# Mutations in a nanobody against a Nocardiaceae DUF3168 domain-containing protein

The target was a DUF3168 domain-containing protein from Nocardiaceae.

Target sequence: MTDLIVPASAETVLATLIREQMPAHLDVWVGTETPSPRTNPGHTLKVRVSRTPGGGMASHGQTDHVFALLECWADTEDEADDLAAVVRAIMKSSRSRTVLGCFIRWWKETSGPYRWPDESNQERYQFTGELLLKIG

Starting nanobody, numbered sequentially: QVQLVESGGGLVRPGGSLRLSCAASGSSSSIDTAGWYRQAPGKQRELVARITLSGRTYYADSVKGRFTISRDNAKNAVYLQMNSLKPEDTAVYYCNANLLDPSDGAYWGQGTQVTVSS

Modelled complex:
Amino acid sequence: MTDLIVPASAETVLATLIREQMPAHLDVWVGTETPSPRTNPGHTLKVRVSRTPGGGMASHGQTDHVFALLECWADTEDEADDLAAVVRAIMKSSRSRTVLGCFIRWWKETSGPYRWPDESNQERYQFTGELLLKIG
Amino acid sequence: QVQLVESGGGLVRPGGSLRLSCAASGSSSSIDTAGWYRQAPGKQRELVARITLSGRTYYADSVKGRFTISRDNAKNAVYLQMNSLKPEDTAVYYCNANLLDPSDGAYWGQGTQVTVSS
């Protein structure tokens, strides 16, 4: 009889990685939901990770090929750009880390950070990439 | 109706110690990153200490060497040991944490009063 094992989602794995590696002095909300006063009031620096269409499971369900969007908000353009640069560095160094039982085989950036404002009062920079996870 | 519940606040004399606890209720989800914040009357809320899932810690300069944040993953709880307390540590202390549930929500506790006075 085989026990059902439900691994952490790719989005949760990425959010936990970014929280773990974020420079300690930065007070940044990192999550997978749309930022709002409900989810994390009082944070002006925010990062959201989203899985985007593409990729999928391979190697008999042992690996997951993930397309991801990383969004970075701050009160000013320079701060949002700087936050995106930090998250970019975290992702660049992610190879071979294990997070929530999942092993990060590689990260490949597909589009570098660029300004993409939304309807909020904050500035947003975002970038995209691909992640290959070995499912734990 | 997930809640973080703080406890352990109270009145102590300068130089005394207190241990704050923060536990999640209403969910079986594990605590990811957690932190303690404090707010004194008329001041903005400030980050005091943070701990990651793996146990990496951060402390504000004003509390380094005096406060220790820790976690017990088996009890799904986070603690703040406060030693050598000073009157300027007087504040309401709040726990803030992300849970590992699929919504990945961040939650605040109700706060616990710490008063350091002669």

All structures and binding effects described here were predicted by computation, not measured.

## Round 1: p.Thr52Leu

Binder Thr52, in CDR2, hydrogen-bonded to and lay against Glu20 on a target helix. Swapped into the parent, p.Thr52Leu severely impaired predicted binding and was discarded. No reliable complex emerged, possibly because leucine added bulk and lacked a hydroxyl for the carboxylate.

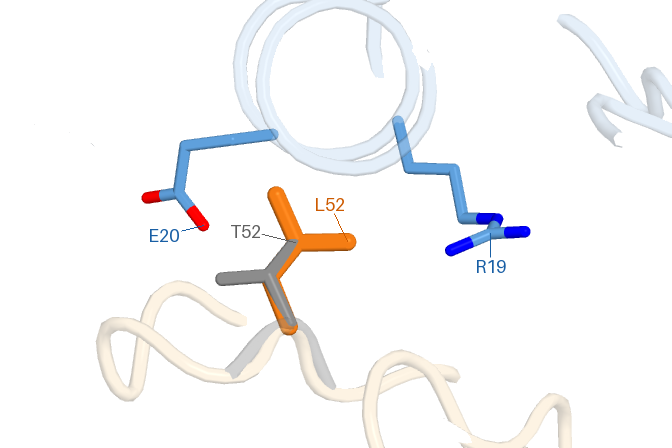
Mutation p.Thr52Leu overlaid on the parent's pose, with the old side chain gray, the new one orange, and target Arg19 and Glu20 blue. Only one of the repeated predictions is pictured each time, with dashes for its possible hydrogen bonds; the text counts only contacts that most of the models share.

## Round 2: p.Ser28Asn

Binder Ser28, in CDR1, had no consistent target contact. Variant p.Ser28Asn showed essentially no change in predicted affinity and was not kept. Asparagine found no partner either, suggesting a position outside the interface.

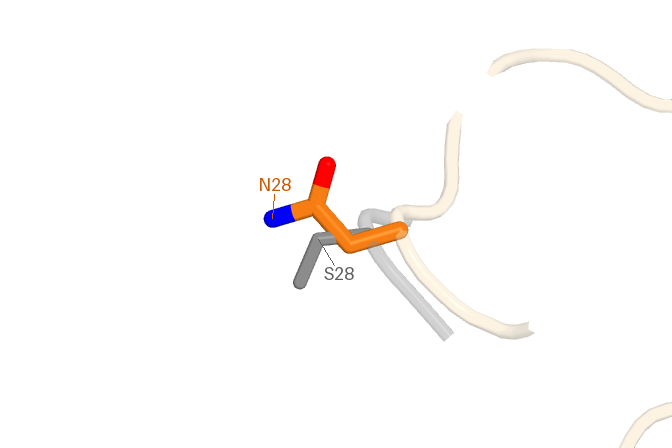
Mutation p.Ser28Asn, with no target residue near enough to draw.

## Round 3: p.Arg56Lys

Binder Arg56, in CDR2, only grazed target Glu20. With p.Arg56Lys, engagement was expected to be preserved, and the parent stayed unchanged. Lysine brushed target Glu20 and Gln21, while binder Asp104 lost its hydrogen bond to the target Thr32 backbone. Exchanging positive side chains at the periphery apparently mattered little.

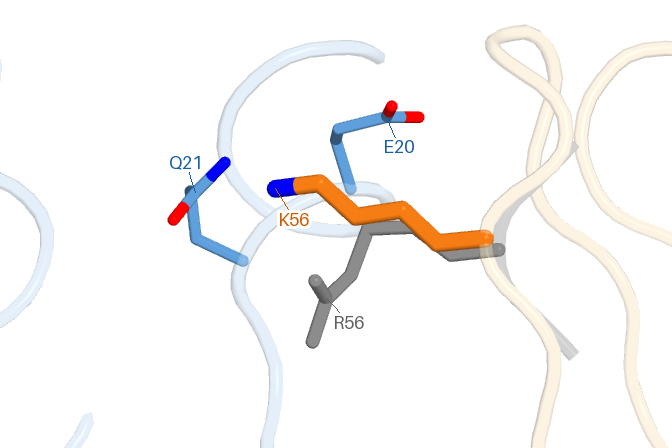
Mutation p.Arg56Lys beside target Glu20 and Gln21.

## Round 4: p.Asn98Trp

Binder Asn98, in CDR3, rested against target Arg19. Predicted binding deteriorated sharply with p.Asn98Trp, which was dropped. The variant could not be placed with confidence; the indole was probably too large for this site.

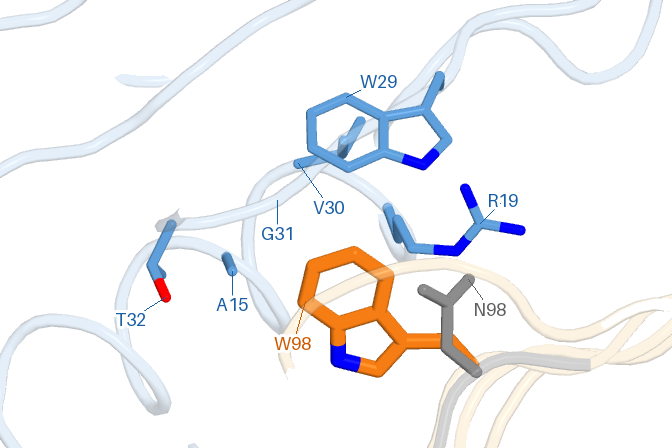
Mutation p.Asn98Trp among target Ala15, Arg19, Trp29 and Val30.

## Round 5: p.Arg56Asn and p.Ala106Ile

Binder Arg56 grazed target Glu20, and Ala106, in CDR3, lightly touched target Trp29, Arg38 and Thr39. Together, p.Arg56Asn and p.Ala106Ile were computed to be unfavorable, and neither was retained. Without a dependable bound structure, contacts could not explain the loss, and neither mutation could be singled out.

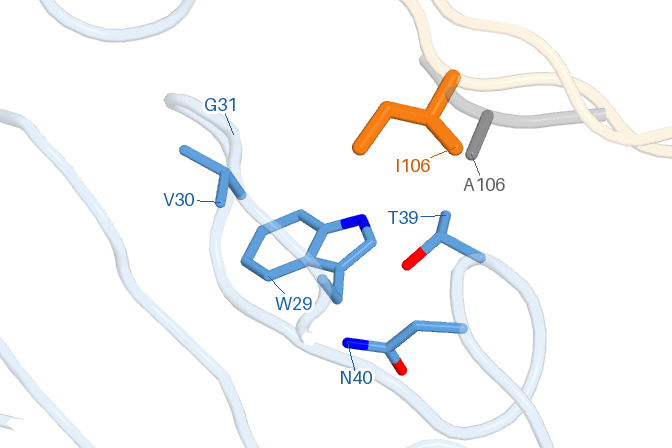
Mutation p.Ala106Ile near target Trp29, Thr39 and Asn40.

## Round 6: p.Ser103Asn and p.Ala106Tyr

In CDR3, Ser103 skimmed target Thr32 and Glu33, while Ala106 still made only glancing contacts. The binder carrying p.Ser103Asn and p.Ala106Tyr far outperformed the parent in predicted binding and replaced it.

Tyr106 lay against target Trp29, Thr39, Asn40 and His43, hydrogen-bonding to the histidine. Binder Asn103 only brushed target Thr32, and binder Asn98 gained a hydrogen bond to target Arg19. Tyrosine's broad ring and hydroxyl plausibly suited this aromatic and polar patch, although its contribution was not isolated.

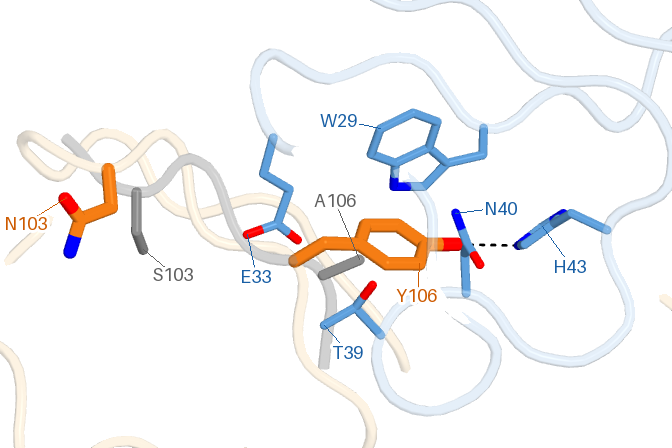
Mutations p.Ala106Tyr and p.Ser103Asn with target Trp29, Glu33, Thr39, Asn40 and His43.

## Round 7: p.Pro102Gly and p.Tyr106Glu

In CDR3, Pro102 had no persistent contact, whereas Tyr106 covered the target's Trp29 and His43 patch. Introduced into the parent, p.Pro102Gly and p.Tyr106Glu impaired modelled binding and were discarded. Glu106 retained only the packing and hydrogen bond with target His43. Lost aromatic contact, a more flexible loop or both may have been responsible.

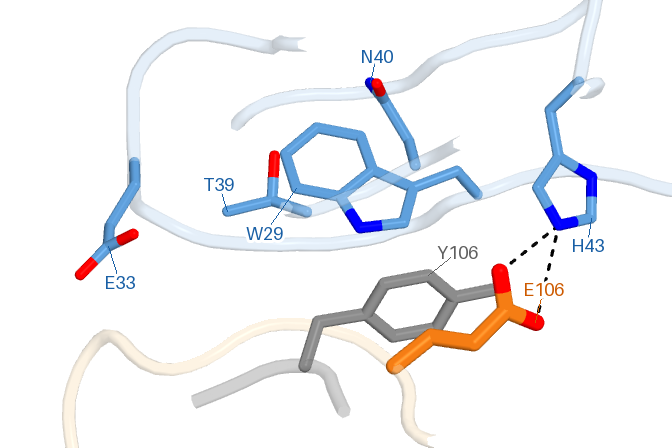
Mutation p.Tyr106Glu near target Trp29, Thr39, Asn40 and His43.

## Round 8: p.Thr52Arg

Binder Thr52 still hydrogen-bonded to target Glu20. Variant p.Thr52Arg showed a large loss in predicted affinity and was rejected. It had no well-defined binding mode despite the complementary charge, suggesting that a short hydrogen-bond donor mattered more here.

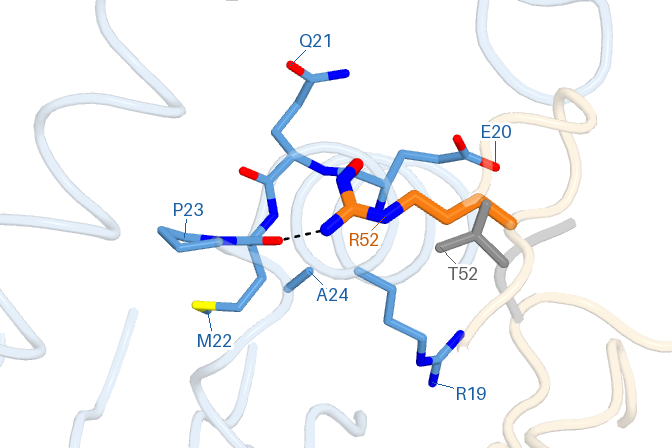
Mutation p.Thr52Arg beside target residues Arg19 through Ala24.

## Round 9: p.Thr52Ile

Mutation p.Thr52Ile replaced the same partner of target Glu20 with another beta-branched residue. Engagement was expected to be greatly impaired, so threonine stayed. No reliable complex was obtained. Because isoleucine kept the branching, the missing hydroxyl or extra bulk was the likely cause, as with leucine and arginine.

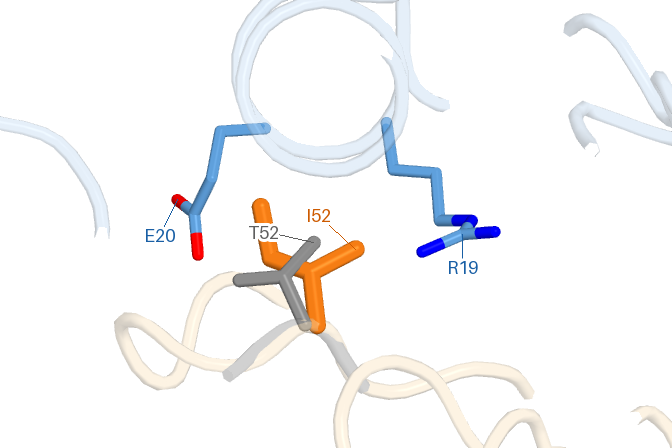
Mutation p.Thr52Ile with target Arg19 and Glu20.

## Round 10: p.Thr33Ala

Binder Thr33, in CDR1, sat against target Arg19. With p.Thr33Ala, predicted binding improved over the parent, and the mutation was carried forward. Alanine touched the same arginine, so the contacts did not explain the gain; a smaller side chain may have eased crowding.

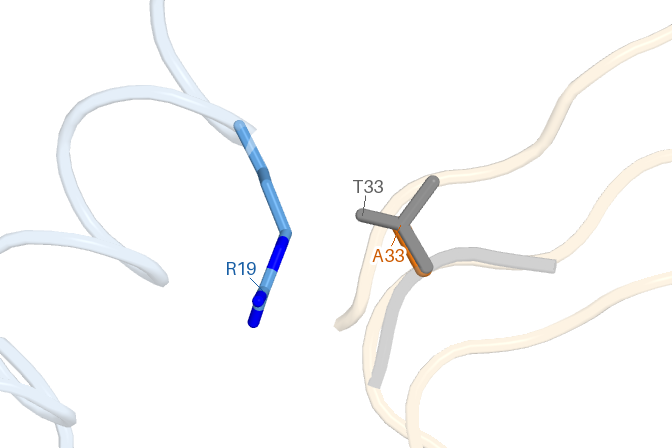
Mutation p.Thr33Ala next to target Arg19.

## Round 11: p.Asn98Asp

Binder Asn98 now both rested against and hydrogen-bonded to target Arg19. Mutation p.Asn98Asp was computed to be strongly unfavorable and was dropped. Although aspartate could in principle pair with arginine, no convincing bound arrangement appeared. Together with the tryptophan result, this suggested a need for a compact, neutral amide able to donate hydrogen bonds.

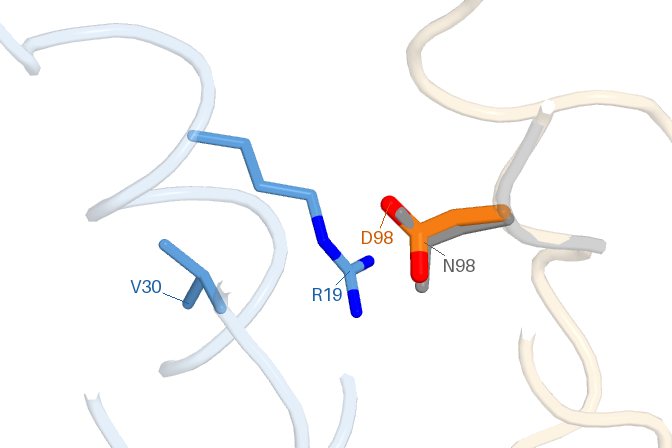
Mutation p.Asn98Asp overlaid on the parent's pose, with target Arg19 and Val30.

## Round 12: p.Asn96Ala

Binder Asn96, in CDR3, made marginal contact with target His43. The binder carrying p.Asn96Ala outperformed the parent in modelled binding and succeeded it. Alanine had no lasting target contact, but binder Asn98 gained a hydrogen bond to the target Val30 backbone. The benefit was probably indirect, perhaps through better seating of the loop.

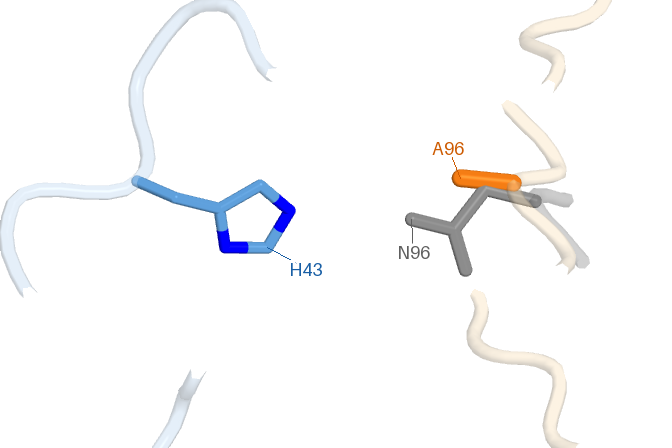
Mutation p.Asn96Ala near target His43.

## Round 13: p.Arg56Ile and p.Asp104Glu

In this parent, Arg56 hydrogen-bonded to the backbone of target Glu20 and Met22. Asp104, in CDR3, formed a salt bridge with target Arg19 and touched target Thr32. Swapped in together, p.Arg56Ile and p.Asp104Glu boosted predicted binding, and both were kept.

Ile56 only grazed target Glu20, while Glu104 instead lay against and hydrogen-bonded to Thr12 on a target helix. Binder Arg45 lost its hydrogen bond to the target Pro41 backbone. Glutamate's longer reach may have helped, but the contacts did not clearly explain the gain, and neither mutation was tested alone.

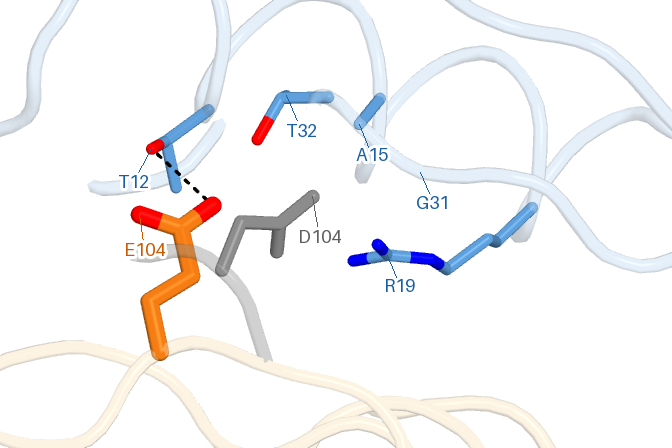
Mutation p.Asp104Glu among target Thr12, Ala15, Arg19 and Thr32.

## Round 14: p.Tyr106Arg

Binder Tyr106 now contacted target Trp29, Pro41 and His43, still hydrogen-bonding to the last. Variant p.Tyr106Arg showed a steep loss in computed affinity and was discarded. Its position on the target was uncertain. A flexible, charged chain probably could not replace the ring's packing, consistent with the glutamate variant.

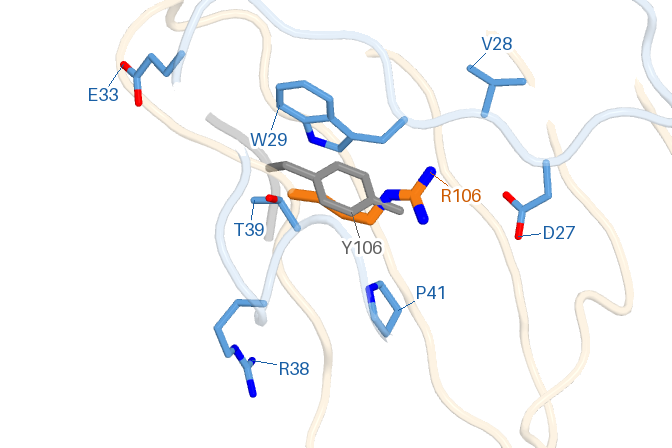
Mutation p.Tyr106Arg near target Trp29, Arg38, Thr39 and Pro41.

## Round 15: p.Tyr58Asp

Binder Tyr58, in CDR2, leaned on target loop residues Ala24 and His25. With p.Tyr58Asp, engagement was predicted to be roughly preserved, and the parent was retained. Aspartate contacted only target Ala24, implying that the ring's contact with the histidine added little.

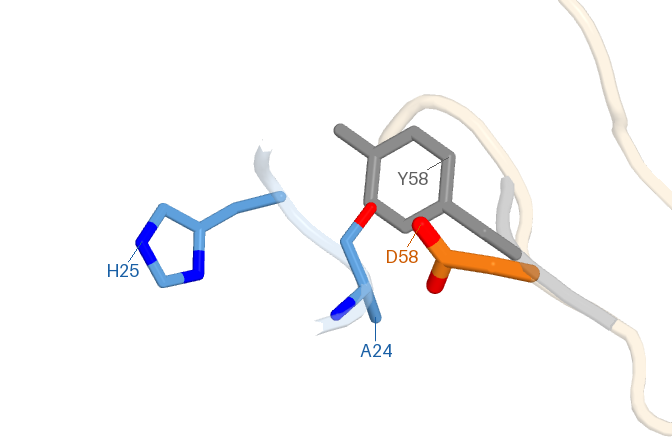
Mutation p.Tyr58Asp beside target Ala24 and His25.

## Round 16: p.Arg50Gly and p.Tyr58His

In CDR2, Arg50 lay against target Ala24 and hydrogen-bonded to its backbone, while Tyr58 touched target Ala24 and His25. With p.Arg50Gly and p.Tyr58His, predicted binding fell far below the parent's, and neither was kept. No trustworthy complex resulted. Since position 58 had tolerated aspartate, losing Arg50 was the likelier cause, though it was not tested separately.

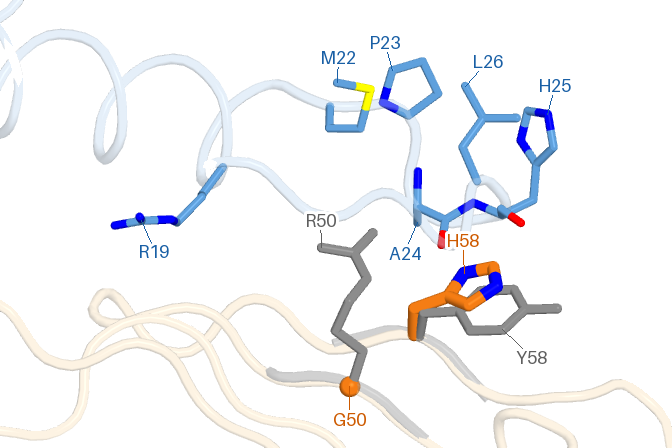
Mutations p.Arg50Gly and p.Tyr58His overlaid on the parent's pose, with target Ala24, His25 and Leu26.

## Final design

The best design combined p.Thr33Ala, p.Arg56Ile, p.Asn96Ala, p.Ser103Asn, p.Asp104Glu and p.Ala106Tyr. Its predicted binding was far better than the starting nanobody's, and its interface was modelled with confidence.

Final sequence: QVQLVESGGGLVRPGGSLRLSCAASGSSSSIDAAGWYRQAPGKQRELVARITLSGITYYADSVKGRFTISRDNAKNAVYLQMNSLKPEDTAVYYCAANLLDPNEGYYWGQGTQVTVSS

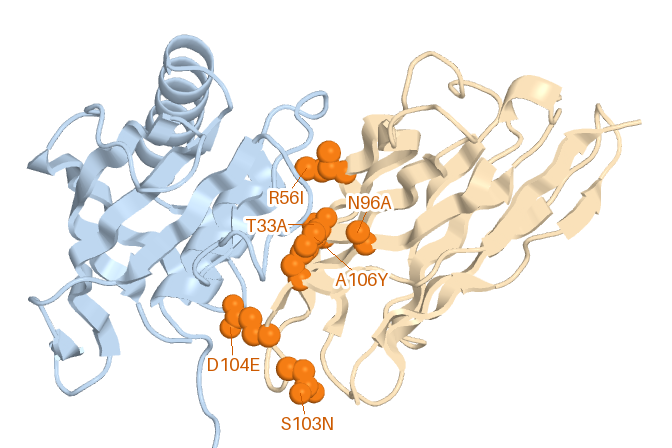
The final complex, with the target pale blue, the binder pale orange and the mutated side chains as orange spheres.

## What the predictions favored

Along the target helix, the predictions favored compact binder side chains. Thr52 hydrogen-bonded to target Glu20, supported by binder Ser54 and the Leu53 backbone. Binder Asn98 linked target Arg19 and the Val30 backbone, and binder Ala33 was preferred to threonine beside that arginine. Binder Asp32, never varied, formed a salt bridge with target Arg19, and binder Glu104 reached target Thr12.

Elsewhere, they favored tyrosine at binder position 106 against target Trp29, Pro41 and His43, a small residue at 96, and probably arginine at 50. Binder positions 28, 56 and 58 tolerated the single mutations tried. The predictions argued against larger residues lacking a hydroxyl at 52, bulk or negative charge at 98, and charged side chains at 106, and a nearby opposite charge on the target was not enough to make a mutation favorable.